The target is a glutaredoxin family protein from Nevskia sp., possibly a single domain of it.

Target sequence: MADTSALTLLSREGCGLCEEFHEAFAAACPDLLPRLTVADVDSRAGWAGRWGKVIPVLIDDHGTLLCETFFDEHRLRAALADGAGR

Starting nanobody, numbered sequentially along the chain: QVQLQESGGGLVQAGGSLRLSCAASGTISSDNIMGWYRQAPGKEREFVATILSDGRTTYADSVKGRFTISRDNAKNTVYLQMNSLKPEDTAVYYCAVFLKDRGTGLFTDQYWGQGTQVTVSS

Here is the predicted structure of the unmutated complex.
């Protein structure tokens, strides 16, 4: 089990929903917090087009969507359990 | 840059108590998350406890009821009171601080101490 695999939160400066999402994530998932990296959704055109209107978006190191817009621990944990196939 | 200094580790008999401290220095926003993680030989690093700047705490199931995390915001110091210690608690304990970036408002910066050894003998 790779404990160094990154989870990426796609965000944008000044995004209030991103702040709320991250605070909820940090409170509910401190086990995952060391793996979290934040990236600007606008840093890649493919990200901006695909997810720029639905940030915050949490993806795994394969680009698989784990959770979007509003934090949902159950959805996140279920997606991590399924992520090996995607 | 943030520097973390753990103290309080050592050797203790099963059933005993230890109190870990971690002082954070440097530029530290008031809104931060402090926590303890541990790593036993041959195992992955695991979560122990976190405390948010508003005082909300979360504990790993294996330590609930025995360990208490607390913080002194004026000193930027986090503590871990460890009671009823078991040999299974033997590990290097790492302090971590997650800082909120002022531009994004997200906890993007993480800092880790060098670790302090806790050894619980039977």
């Amino acid at each position: 089990m790779a404990d160094t695999s990154a989870l990426t939160l796609l965000s944008r400066e000044g995004c209030g929903l991103c702040e709320e999402f991250h605070e909820a994530f940090a409170a509910a998932c401190p086990d995952l917090l060391p793996r979290l990296t934040v990236a600007d959704v606008d840093s890649r055109a493919g990200w901006a087009g695909r997810w720029g209107k639905v940030i915050p978006v949490l993806i795994d190191d394969h680009g698989t969507l784990l959770c979007e817009t509003f934090f949902d621990e159950h959805r996140l944990r279920a997606a991590l359990a399924d992520g090996a196939g995607r | 840059q943030v520097q973390l200094q753990e103290s309080g580790g050592g050797l203790v008999q099963a059933g005993g108590s230890l109190r870990l401290s971690c002082a954070a220095s440097g530029t530290i926003s008031s809104d931060n998350i402090m926590g303890w993680y541990r790593q036993a030989p041959g195992k992955e690093r695991e979560f122990v406890a976190t405390i948010l700047s508003d005082g909300r705490t979360t504990y790993a199931d294996s330590v609930k009821g025995r360990f208490t995390i607390s913080r002194d915001n004026a000193k930027n110091t986090v503590y871990l009171q460890m009671n009823s210690l078991k040999p299974e608690d033997t590990a290097v304990y790492y302090c971590a601080v997650f800082l909120k970036d002022r531009g994004t408002g997200l906890f993007t910066d993480q800092y880790w101490g060098q670790g302090t050894q806790v050894t619980v003998s039977s």

All structures and binding effects described here are computed predictions, not measurements.

The first candidate puts isoleucine in place of Thr104, a CDR3 residue that only grazes the target's Glu19. This variant is predicted to bind no differently, so the starting sequence remains the working design. Isoleucine finds no lasting contact, which suggests that its extra hydrophobic surface goes unused.

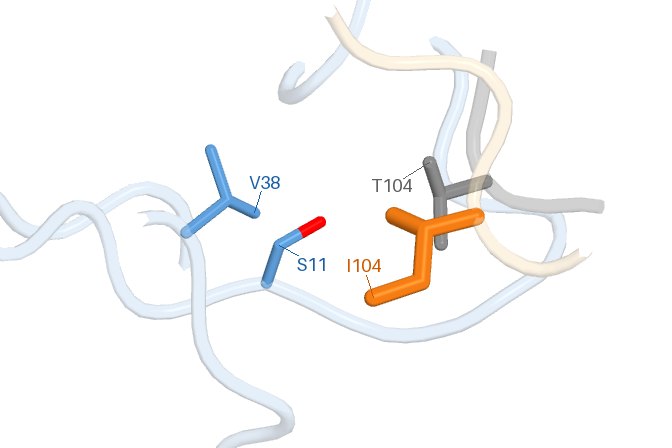
Isoleucine in place of Thr104, with the old side chain gray, the new one orange, and the target's Ser11 and Val38 blue. The close-ups each come from a single predicted structure, whose polar contacts are dashed; a bond that most other predictions lack is treated as absent in the text.

Next comes asparagine in place of Thr58, which sits in CDR2 against the target's Pro30. Predicted binding stays level, and threonine is kept. Asparagine retains the proline contact and adds a hydrogen bond to the target's Ala27 backbone, perhaps only replacing one otherwise made with water.

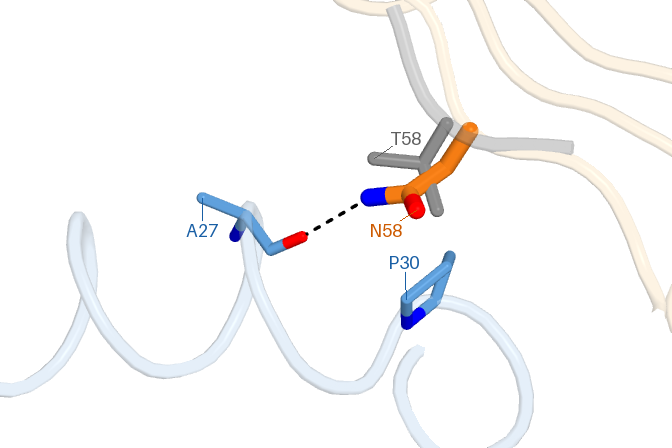
Asparagine in place of Thr58, with the target's Ala27 and Pro30.

In CDR3, Phe98 rests on the target's Leu33 and Pro34, and this candidate substitutes lysine. I'd call it a heavy loss for predicted binding, and it is dropped. No reliable bound arrangement emerges. A flexible, charged chain is probably a poor stand-in for a flat ring on this nonpolar patch.

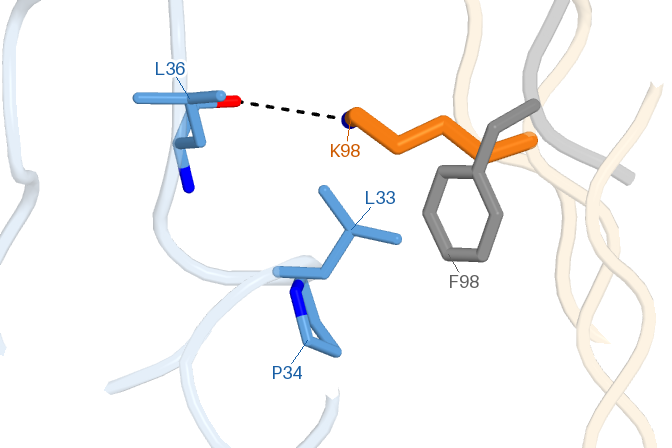
Lysine in place of Phe98, with the target's Leu33, Pro34 and Leu36.

Arginine goes in place of Gln110, a CDR3 residue that lies against the target's Pro34 and hydrogen-bonds to its backbone. The complex is expected to be about as strong as before, so glutamine stays. Arginine bonds to the backbone of both Pro34 and Leu36 on the target but gives up the packing, plausibly an even trade.

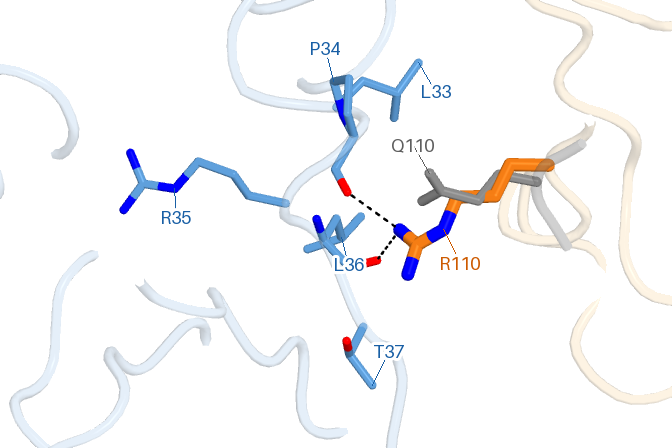
Arginine in place of Gln110, beside the target's Leu33 through Thr37.

Glycine in place of Phe98 removes the side chain that covers the target's Leu33 and Pro34. This variant is predicted to bind far worse and is set aside. It has no dependable placement on the target, likely because glycine leaves the patch uncovered and may also loosen the base of CDR3.

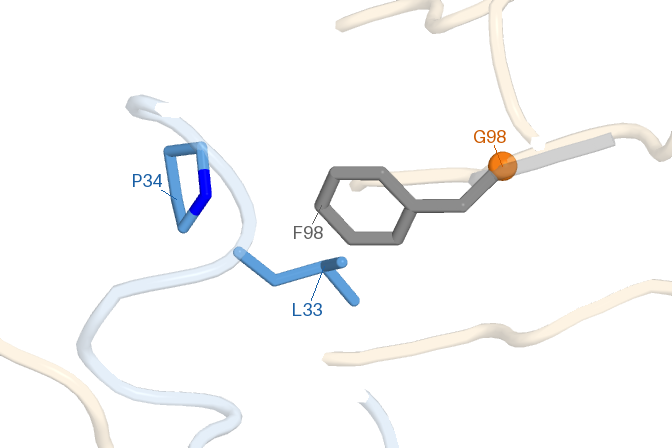
Glycine in place of Phe98, laid onto the working design's pose, with the target's Leu33 and Pro34.

Tyrosine in place of Phe98 adds a hydroxyl to the ring that meets the target's Leu33 and Pro34. Predicted binding moves neither up nor down, and phenylalanine stays. Tyrosine keeps the Leu33 contact though not the one with Pro34, so preserving an aromatic ring appears to be enough.

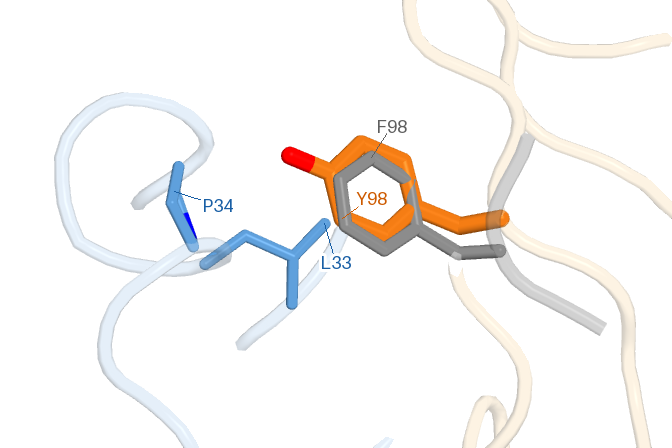
Tyrosine in place of Phe98, with the target's Leu33 and Pro34.

The following candidate has glutamate in place of the binder's Asp31, a CDR1 residue with no persistent target contact. I'd call this neutral for predicted binding, and it is not adopted. Glutamate makes no regular contact either, so the same charge on a longer chain seems to offer nothing.

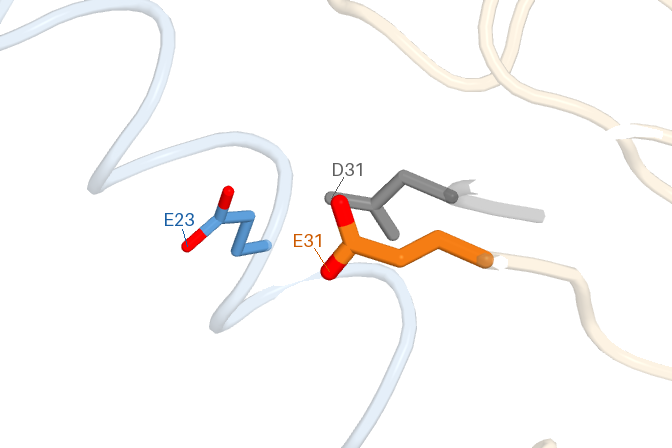
Glutamate in place of the binder's Asp31, with the target's Glu23.

Leucine goes in place of Gly103, which brushes the target's Glu13 from CDR3. The substitution is expected to leave the complex's strength unchanged, and glycine is retained. Leucine settles against nothing on the target and probably faces solvent.

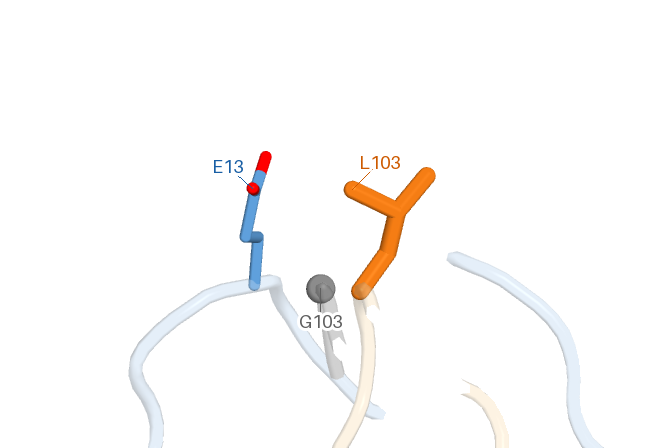
Leucine in place of Gly103, with the target's Glu13.

Isoleucine in place of Phe98 offers a branched aliphatic side chain where the ring touches the target's Leu33 and Pro34. The modelled binding is much poorer, and the candidate is discarded. No trustworthy docking results. Since tyrosine is tolerated, the inference is that this site needs a ring's breadth or flatness as well as hydrophobicity.

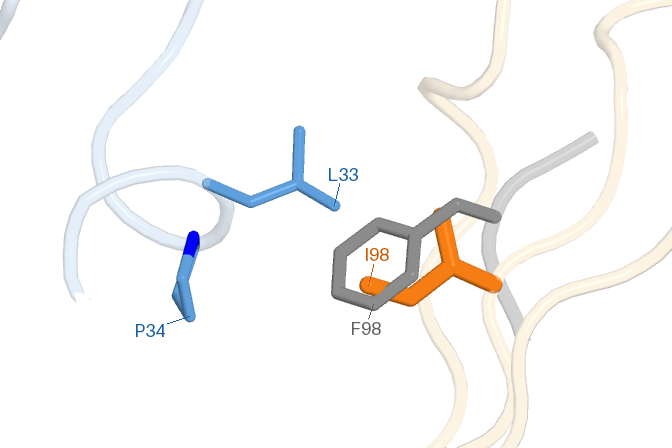
Isoleucine in place of Phe98, with the target's Leu33 and Pro34.

Glutamate in place of Gly103 brings an acid to the position that skims the target's Glu13. The predicted direction for binding is flat, and the working design stands. Like leucine, glutamate forms no stable contact, and it may stay far enough from the target's acid to escape repulsion.

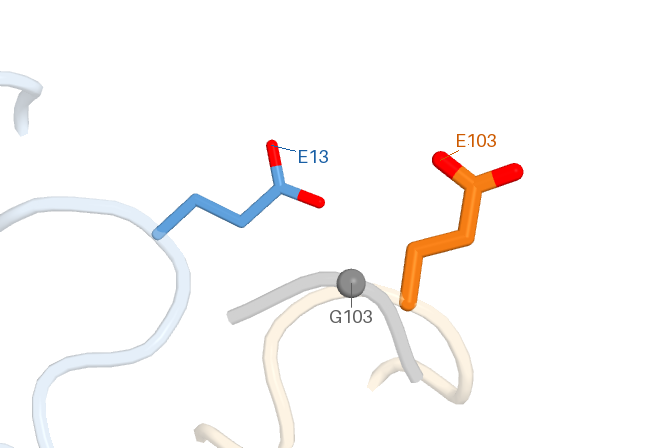
Glutamate in place of Gly103, with the target's Glu13.

Arginine is tried in place of Thr58, the CDR2 neighbor of the target's Pro30. I'd call it a draw in predicted binding, so threonine remains. Arginine keeps the Pro30 contact, lies against the target's Ala28, hydrogen-bonds to that residue's backbone and forms a salt bridge with the target's Glu73. It also approaches the target's Arg77, whose like charge may cancel those gains.

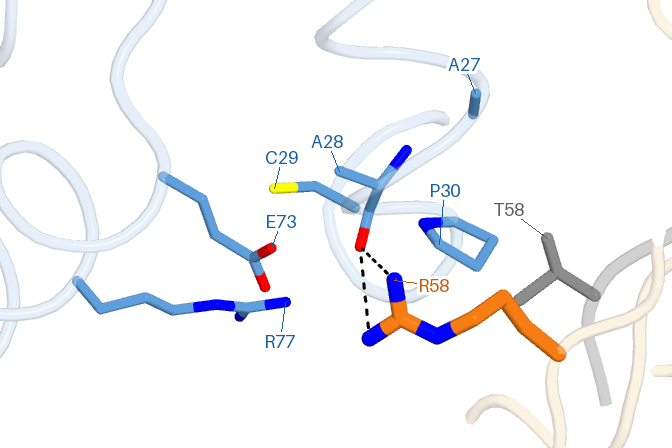
Arginine in place of Thr58, with the target's Ala27 through Pro30, Glu73 and Arg77.

Isoleucine goes in place of Leu106, which nestles among the target's Glu19, His22 and Val38 from CDR3. The complex is expected to hold about equally well, and leucine is kept. Isoleucine still touches His22 but exchanges the other partners for the target's Cys18, suggesting that the exact fit here matters little.

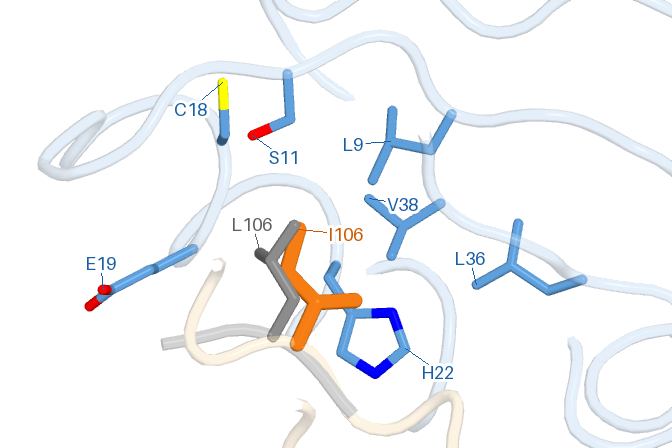
Isoleucine in place of Leu106, with target residues including Cys18, Glu19, His22 and Val38.

Serine goes in place of Phe107, a CDR3 residue whose backbone hydrogen-bonds to the target's His22. This variant is predicted to bind better and becomes the working design. Serine has no lasting target contact, but the whole nanobody shifts. Its Ile33 now meets the target's Ala26, its Leu52 lies against the target's Glu23, and its Arg56 forms a salt bridge with that glutamate. Meanwhile, the binder's Thr50 eases off the target's Pro30, and its Leu106 leaves the target's Glu19 and His22. The benefit is probably indirect, with removal of the bulky ring letting CDR2 settle onto the target's helix.

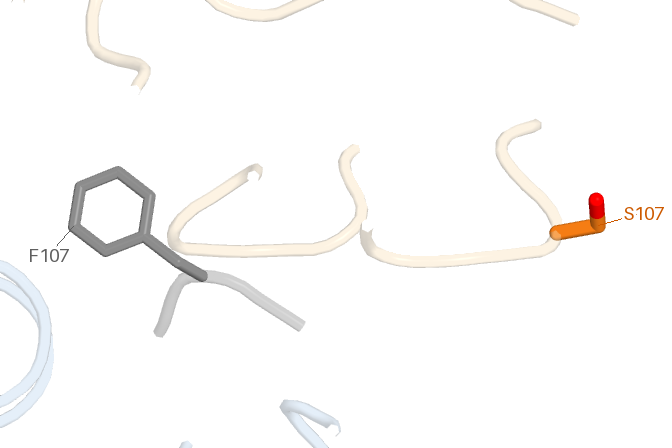
Serine in place of Phe107, with the previous binder laid onto the new pose and no target residue near enough to draw.

With Ser107 carried forward, leucine goes in place of Phe98, which still sits on the target's Leu33 and Pro34. Predicted binding turns sharply downward, so phenylalanine stays. Leucine holds only Leu33, and the pose moves. The binder's Leu106 reaches the target's Asp40 and its Gln110 bonds to the target's Leu33 backbone, but its Leu52 and Arg56 lose the target's Glu23, and its Lys100 loses the target's His22. Taken with the other substitutions here, this suggests that an aromatic ring helps position the entire interface.

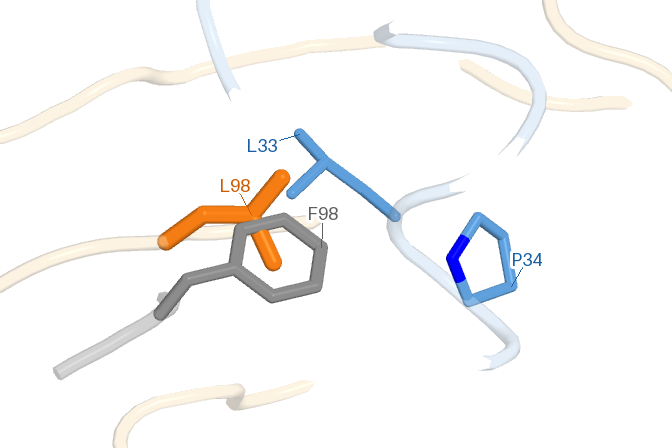
Leucine in place of Phe98, with the target's Leu33 and Pro34.

Tryptophan goes in place of Thr58, which in the working design touches the target's Pro30 and hydrogen-bonds to its Ala27 backbone. I'd call this a loss for predicted binding, and it is not kept. Tryptophan preserves the hydrogen bond and leans on Ala27, but leaves Pro30. Asparagine and arginine both kept the proline contact, albeit before the Ser107 substitution, so the rigid indole may fit poorly beside it.

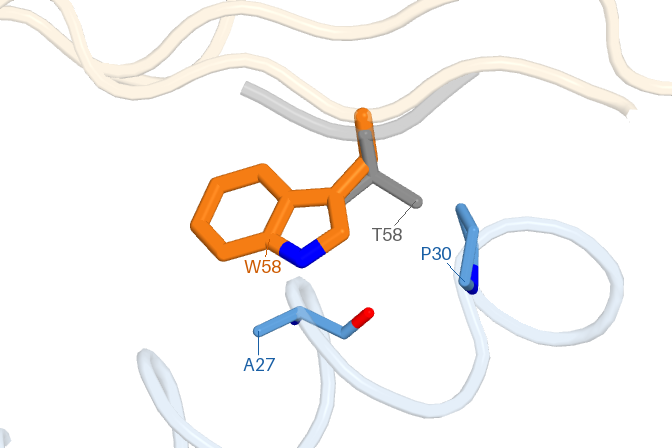
Tryptophan in place of Thr58, with the target's Ala27 and Pro30.

Leucine goes in place of Thr50, a CDR2 residue now only lightly in contact with the target's Ala26 and Pro30. No real change in the complex's strength is expected, and threonine remains. Leucine fits against the target's Ala26 and Leu33, but the binder's Lys100 loses the target's His22, and its Gln110 loses the hydrogen bond to the target's Pro34. The local gain is plausibly offset by these losses.

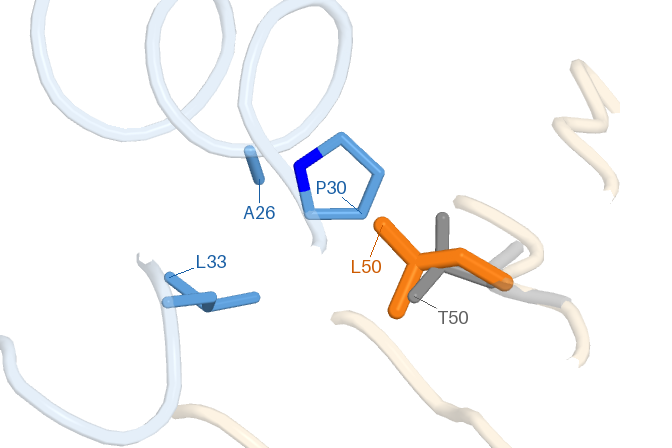
Leucine in place of Thr50, with the target's Ala26, Pro30 and Leu33.

Phenylalanine goes in place of Leu52, which lies against the target's Glu23 from CDR2. The variant is predicted to bind better and becomes the working design. The ring keeps Glu23 and extends over the target's Ala26 and Ala27, while the binder's Ile33 gives up Ala26. Small alanine side chains leave a shallow, nonpolar helix face that a broad ring probably covers better than leucine does.

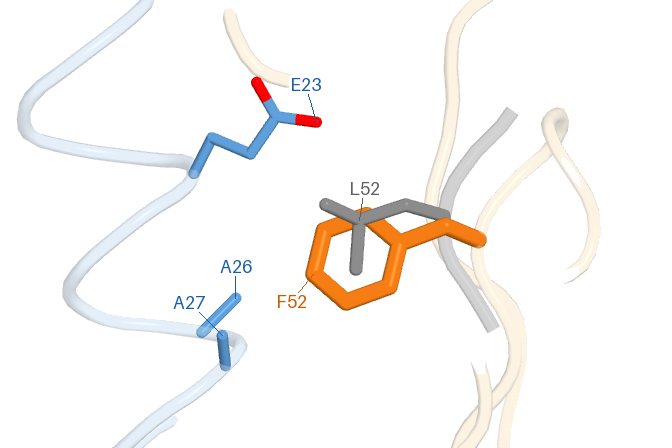
Phenylalanine in place of Leu52, with the target's Glu23, Ala26 and Ala27.

The best design overall carries serine in place of Phe107 and phenylalanine in place of Leu52. It is predicted to bind far better than the starting nanobody, although its modelled interface is only moderately confident.

Final sequence: QVQLQESGGGLVQAGGSLRLSCAASGTISSDNIMGWYRQAPGKEREFVATIFSDGRTTYADSVKGRFTISRDNAKNTVYLQMNSLKPEDTAVYYCAVFLKDRGTGLSTDQYWGQGTQVTVSS

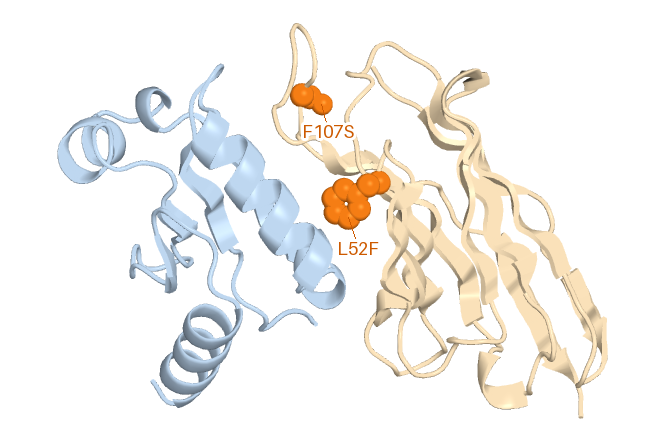
The final complex, with the target pale blue, the binder pale orange and the side chains that differ from the start as orange spheres.

The predictions favor a binder with aromatic rings on two patches of this target. The target's Leu33 and Pro34 call for phenylalanine at binder position 98, with tyrosine tolerated in the starting design. The helix face at the target's Glu23, Ala26 and Ala27 suits phenylalanine at 52. Serine is preferred to phenylalanine at 107, apparently because it lets CDR2 approach that helix.

Around these sites, the binder's Lys100 and Arg56 supply positive charge to the target's Glu23, and its framework residues Tyr37, Phe47 and Trp112 cover the target's Pro30, Asp31 and Pro34. The binder's Asp109 and Gln110 hydrogen-bond to the target backbone at Leu33, Leu36 and Val38. Of these supporting positions only 110 is tested, and it also accepts arginine. Position 58 appears to need a side chain that stays against the target's Pro30, as threonine does.

The predictions argue against lysine, glycine, isoleucine or leucine at binder position 98, and against tryptophan at 58. The substitutions tried at 31, 50, 103, 104 and 106 bring no predicted gain. The binder's Asp54 and Asp101 remain close to the like charges of the target's Glu23 and Glu19, respectively, and whether replacing them would help is untested.